# Minibinder variants against a halobacterial nucleotide pyrophosphohydrolase

The binder covered one face of a helix and the loop that follows it in a nucleotide pyrophosphohydrolase from Halobacteria. This surface mixes nonpolar side chains with small residues and several charges. The starting design was a 74-residue, three-helix minibinder. All structures and binding effects described here were predicted by computer, and experiments might show something different.

Target sequence: MNEQDKVASFVQEHEMESPPTYRLLDVVSELGEVAKDAAESTDYGSSPEEVNIASDEIGDVLFSLLALAEATEIDAGEALEEAMAKYDERIADSGTPSSGN

Starting binder sequence: MKEEIRKEYKENYKKIQDLKDEVELVLKMHAEGSPEEKKAADEFVESGKVKEILKQFLELVKKNAELLRILEKQ

Computed backbone of the complex, before any changes:
Amino acid sequence: MNEQDKVASFVQEHEMESPPTYRLLDVVSELGEVAKDAAESTDYGSSPEEVNIASDEIGDVLFSLLALAEATEIDAGEALEEAMAKYDERIADSGTPSSGN
Amino acid sequence: MKEEIRKEYKENYKKIQDLKDEVELVLKMHAEGSPEEKKAADEFVESGKVKEILKQFLELVKKNAELLRILEKQ
């Protein structure tokens, strides 16, 4: 995945290598920031239709996930394709003719 | 009804932020800490607490997403 290669280069250039467990903690931290955006933008549930997540928080989550994928030697692009194929199977199964077994 | 759901949302949100703060402290100790602090961060990670934090964090986030969806429909 091209974006994953950019993250890997950034990590190497800045000597930010980290064990997979710490990368997982990074993901938890960034998702906590997304939860903060959701809570603040909705006034803690008072205005649920006004949920808004800042684009830089999306970027931070994406960075942390790609760094985790790199640290665990997973190709995130292939993982995404596998997940989408699984979602397609769920959709196809629900649309399968009832007599098909 | 809505008032009770909002109260639960706020209580869960506080717990989510407490877990985030704990994780951020560990990350800071690892990245910027003294040798003693880096060692303490490693011990935290090796103790199995990451698994417990992840489990609690995911449960709370999923619950609050559900509560927000319920509030939106009402």

The binder's first and third helices lay along the target helix and reached the loop around target Y44, G45 and P48, while its second helix met target Y22 at the opposite end. Each variant was compared with the working design, the best one up to that point. All mutations were in the binder.

## R6N + K20Y

In the binder's first helix, R6 rested against target G45 and S46, while K20 lay over target G32 and formed a salt bridge with E33. The double mutant fell far behind in the prediction and was dropped. It could not be placed reliably on the target, so its contacts were unknown. Removing the charge paired with E33 was a plausible cause, but the effects of the mutations could not be separated.

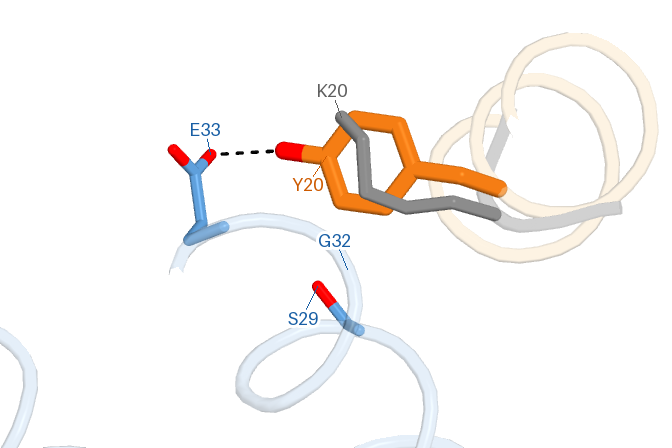
K20Y near target S29, G32 and E33, with the old side chain in gray, the new one in orange and target residues in blue. Each close-up shows one of several predicted models, with close polar atoms joined by dashes; a bond that most other predictions lack is treated as absent in the text.

## R6I

This variant changed only R6, the binder's contact with target loop residues G45 and S46. The modelled interaction got stronger, and R6I entered the working design. I6 sat against G45. Glycine leaves its backbone exposed, and a compact nonpolar side chain may have covered it better than a long, flexible arginine.

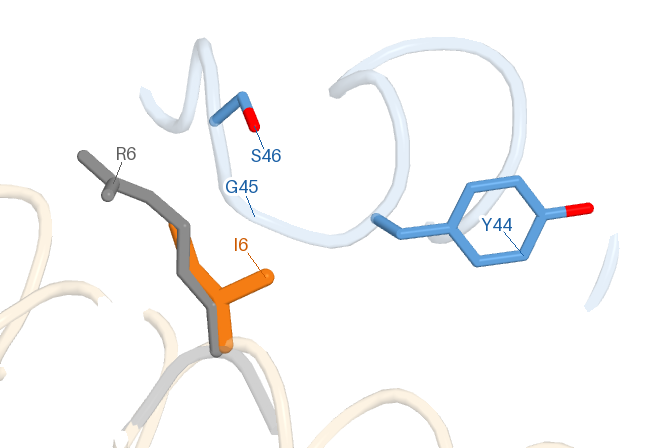
R6I beside target Y44, G45 and S46.

## Y13V

Binder Y13, in the first helix, spanned target K36, A39 and Y44. The valine variant underperformed in silico and was set aside. V13 still touched A39 and Y44 but no longer reached K36. The ring probably covered more of this patch, and valine's modest helix propensity may have added to the cost.

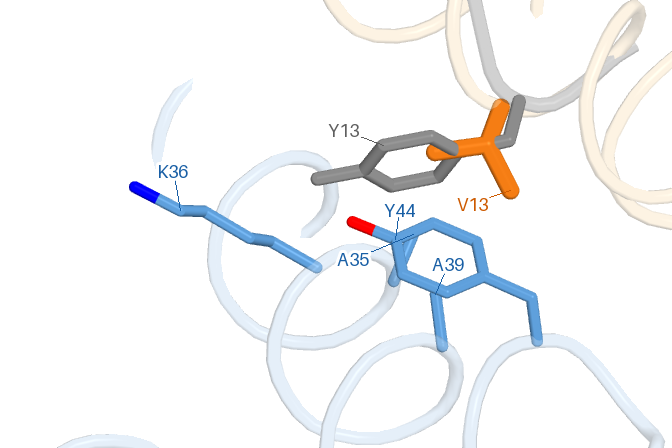
Y13V with target A35, K36, A39 and Y44.

## V61L + E72A

Both positions lay in the binder's third helix, where V61 made no lasting contact with the target and E72 leaned on target P48. The pair came out ahead in the prediction, and both mutations were carried forward. L61 just reached target L31 and A35, and A72 kept the P48 contact. Leucine may have extended the nonpolar interface, while alanine removed a negative charge near target E49; either could have supplied the gain.

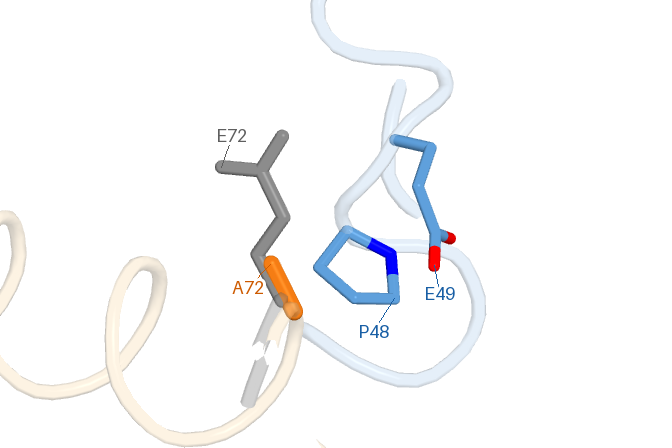
E72A next to target P48 and E49.

## V23Y

Binder V23 sat in the first helix against target L25 and V28. With tyrosine there, the modelled interaction became much weaker, and valine was retained. Y23 contacted V28 and S29 and hydrogen-bonded to the V28 backbone, but left L25. Elsewhere, binder Q17 lost its hydrogen bond to the target G32 backbone, binder L27 lost target D26, and binder V50 lost target T21. These scattered losses suggested that the ring was too large and displaced the helices.

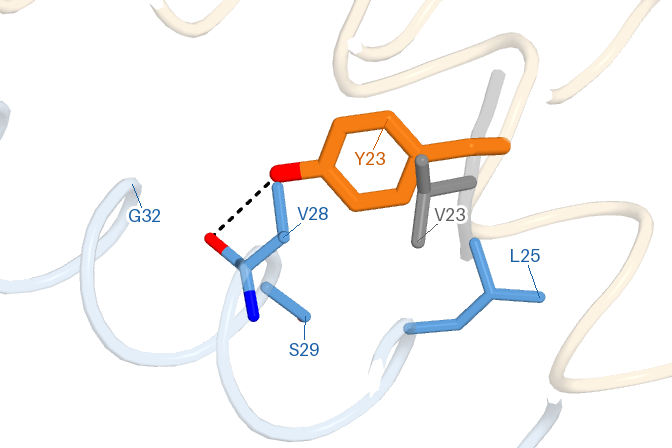
V23Y among target L25, V28, S29 and G32.

## L71H

Near the end of the third helix, binder L71 contacted target G45 and P48. The histidine variant came out behind in the prediction and was not kept. H71 touched only P48, and at target G45 binder Y9 gained a contact as I6 lost one. A flat, polar ring apparently fitted this loop less well than leucine.

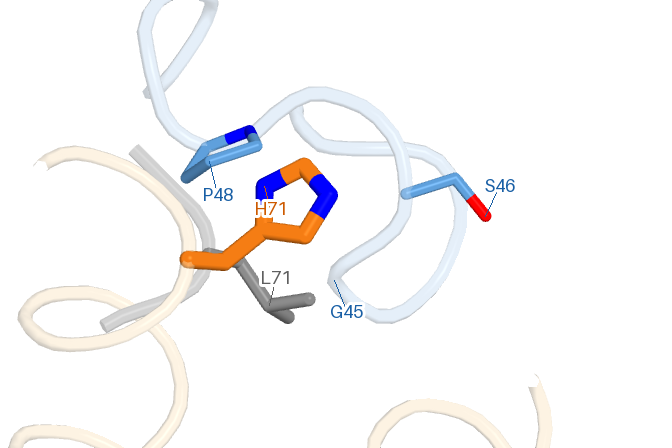
L71H beside target G45, S46 and P48.

## E24A + V45I

Binder E24, in the first helix, hydrogen-bonded to target S29 but lay close to the like charge of E33. Binder V45, in the second helix, touched target T21 and Y22. This variant underperformed in silico, and neither mutation was adopted. A24 only grazed S29, while I45 added target L25 to its contacts. The lost hydrogen bond may have outweighed any relief of repulsion, or the larger isoleucine may have crowded the site.

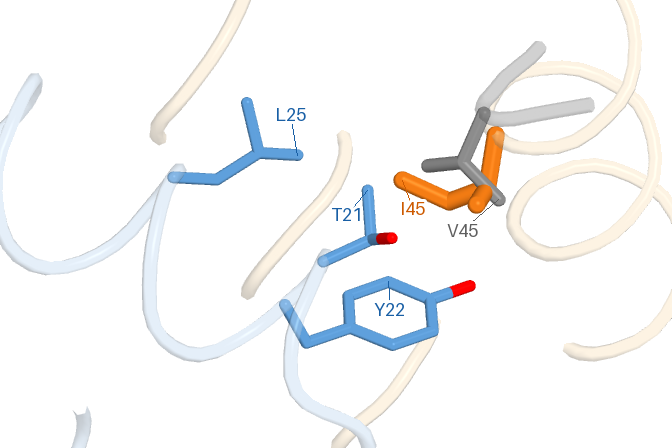
V45I with target T21, Y22 and L25.

## E24D + V45A

The same binder residues were changed again: E24, the hydrogen-bond partner of target S29, and V45, which lay against target T21 and Y22. This combination outperformed the working design in silico and replaced it. D24 kept the S29 bond without the close approach to E33. A45 touched only Y22, binder H30 gained a hydrogen bond to that tyrosine, and binder V50 lost target T21. The shorter acid may have eased repulsion, and alanine may have let the binder settle around Y22, although neither was tested alone.

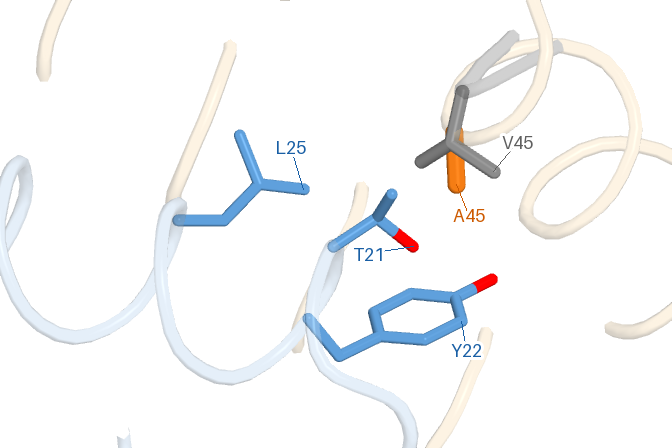
V45A with target T21, Y22 and L25.

## Y13L

Leucine replaced the binder tyrosine that covered target K36, A39 and Y44. The modelled interaction weakened, so Y13 stayed. L13 contacted A35, A39 and Y44 but, like valine, missed K36; binder I6 also lost a contact it had by then made with target S46. Because leucine suits helices well, the result pointed more to the tyrosine's reach and shape than to helix propensity.

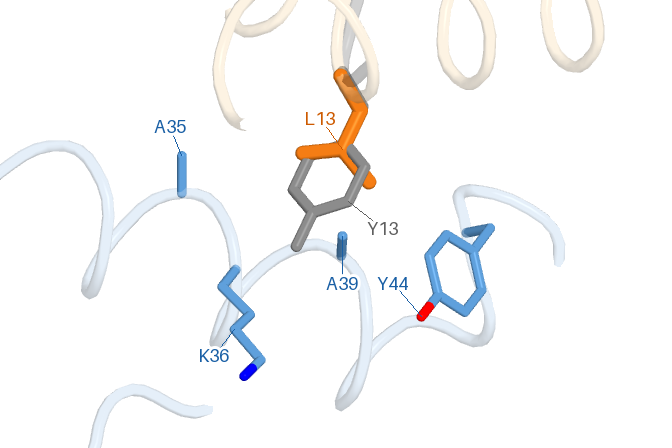
Y13L with target A35, K36, A39 and Y44.

## K2R

Binder K2, at the start of the first helix, only brushed target S46. Arginine left the prediction essentially level and was not adopted. R2 formed a hydrogen bond to the S46 backbone, but at this exposed edge the bond probably offered little over one to water.

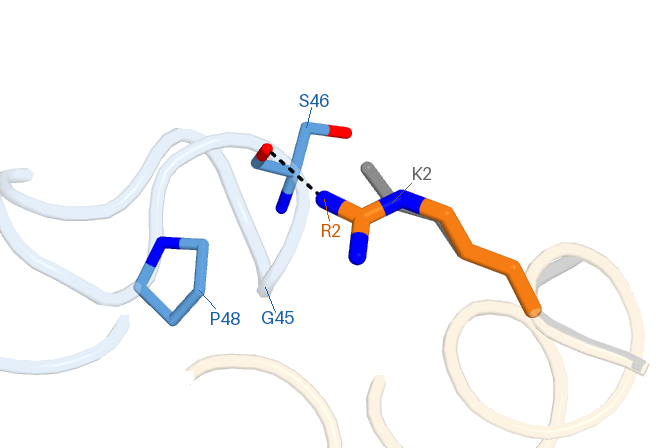
K2R near target G45, S46 and P48.

## Y13P + D24S

Binder Y13 covered target K36, A39 and Y44, and D24 hydrogen-bonded to target S29. The variant underperformed by a wide margin in silico and was discarded. P13 retained only A39, and S24 hardly met S29. Binder I6 left target G45 and S46, and binder V50 left L25, while binder Y9, I16 and Q17 picked up target G45, A35 and K36, respectively. Proline may have distorted the first helix, though the missing S29 bond could also have contributed.

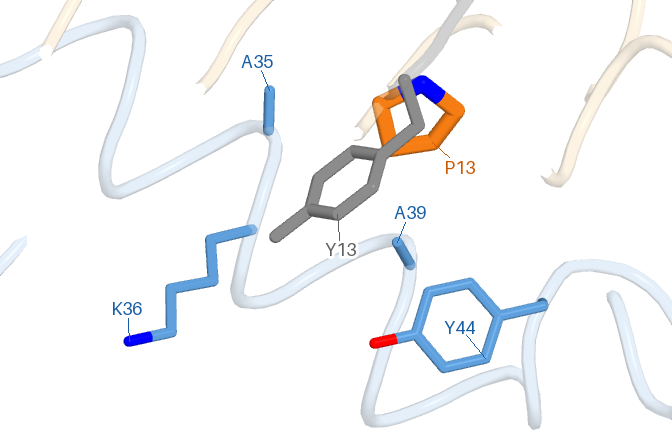
Y13P with target A35, K36, A39 and Y44.

## K2Q + L61Y

Binder K2 had a marginal contact with target S46, and L61 now rested on target L31. The modelled interaction got weaker, and the working design was unchanged. Q2 had no persistent target contact. Y61 touched L31 and A35 and hydrogen-bonded to the L31 backbone, and binder A45 gained target T21. The added contacts did not explain the decline; strain from the bulky ring was possible, but its effect was not isolated.

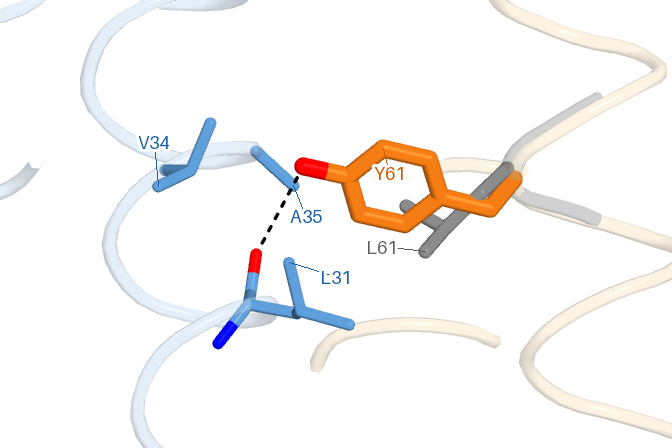
L61Y beside target L31, V34 and A35.

## Y13L + L71F

Binder Y13 lay across target K36, A39 and Y44, and L71 against target G45 and P48. Together the mutations came out far behind in the prediction and were rejected. L13 touched only A35 and A39, and F71 only P48. Binder Y9 gained target G45, but binder L68 lost T42 and A72 lost P48. The decline exceeded that of Y13L alone, suggesting that phenylalanine, like histidine, fitted the loop poorly.

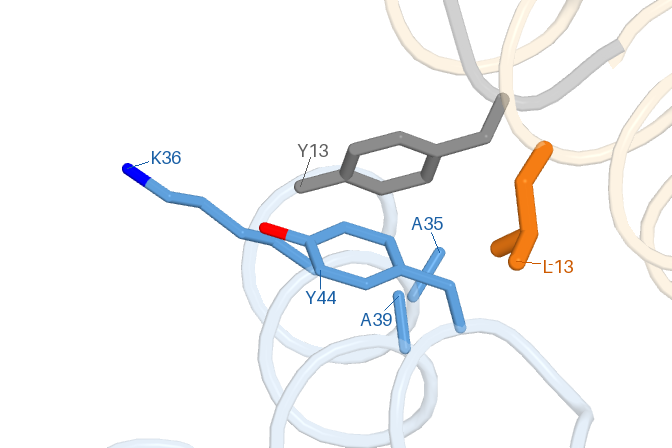
Y13L, from the double mutant, with target A35, K36, A39 and Y44.

## H30Y

Late in the first helix, binder H30 lay against target Y22 and hydrogen-bonded to it. The tyrosine variant performed about equally in silico, so histidine remained. Y30 lacked the bond but contacted target P19 as well as Y22, and binder A45 gained target T21. The extra packing may have offset the lost polar contact.

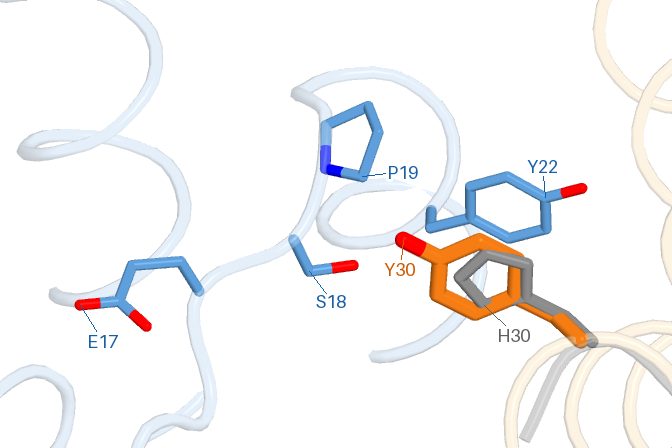
H30Y near target E17, S18, P19 and Y22.

## L68H

Binder L68, in the third helix, touched target T42 and P48. The modelled interaction hardly changed with histidine, which was not carried forward. H68 kept P48 and exchanged T42 for V51. Binder I6 also lost target G45, and binder D24 came close to the like charge of target E33. The new contact may have compensated for these changes.

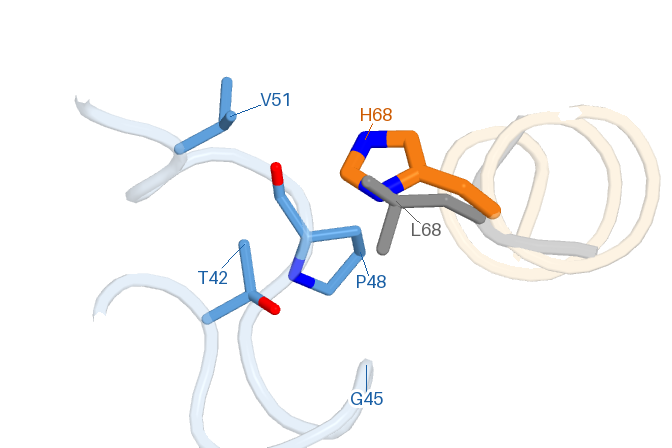
L68H among target T42, G45, P48 and V51.

## K2E

This mutation reversed the charge of binder K2, which had lightly touched target S46. The variant came out neither ahead nor behind in the prediction, and K2 was kept. E2 made no stable contact with the target. Together with K2R, this suggested that position 2 contributed little.

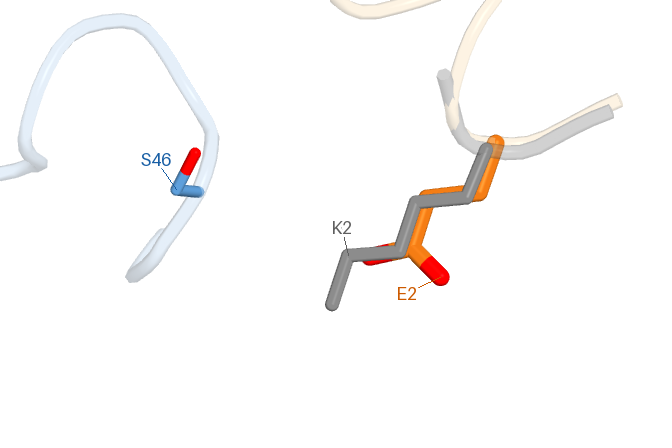
K2E near target S46.

## A72V

Binder A72 sat against target P48 at the end of the third helix. Valine made no appreciable difference to the modelled interaction, and alanine stayed. V72 had the same P48 contact, so its added bulk apparently found nothing more to cover.

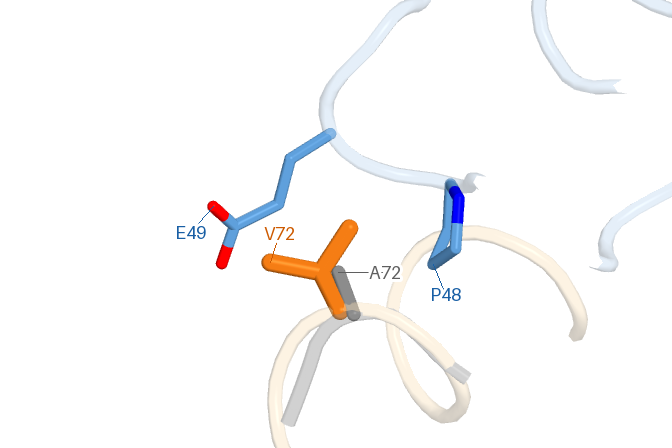
A72V next to target P48 and E49.

## Final design

The best design carried R6I + E24D + V45A + V61L + E72A. It far outperformed the starting design in silico, and its interface was predicted with confidence.

Final binder sequence: MKEEIIKEYKENYKKIQDLKDEVDLVLKMHAEGSPEEKKAADEFAESGKVKEILKQFLELLKKNAELLRILAKQ

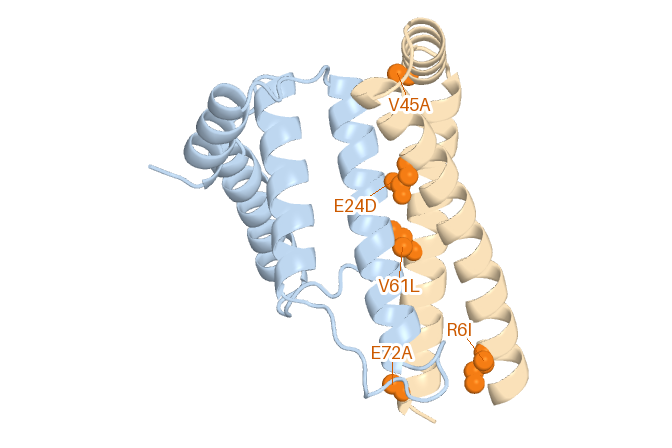
The final complex, with the target in pale blue, the binder in pale orange and side chains that differ from the start as orange spheres.

## What the predictions favored on this target

Along the target helix, the predictions favored compact aliphatic side chains at binder positions 23 and 61, facing target L25, V28 and L31. Binder L27, F44, V50 and F57 completed this nonpolar strip but were never varied. Tyrosine was preferred at position 13, where it spanned target K36, A39 and Y44.

The best design paired binder K20 with target E33 and a short acid, D24, with target S29. Variants lacking either interaction fell behind in the prediction, although each carried a second mutation. Target Y22 was held by hydrogen bonds from binder H30, A41 and D42, with a small residue at position 45.

At the target loop, the predictions favored isoleucine at binder position 6 and leucine at 71 to cover G45 and P48, with alanine or valine equally acceptable at 72. Positions 2, 30 and 68 tolerated the single mutations tried. The changes to avoid were shortening Y13 and placing rings at 23 or 71, and possibly at 61. New hydrogen bonds alone were a poor guide to predicted binding, especially when surrounding contacts were lost.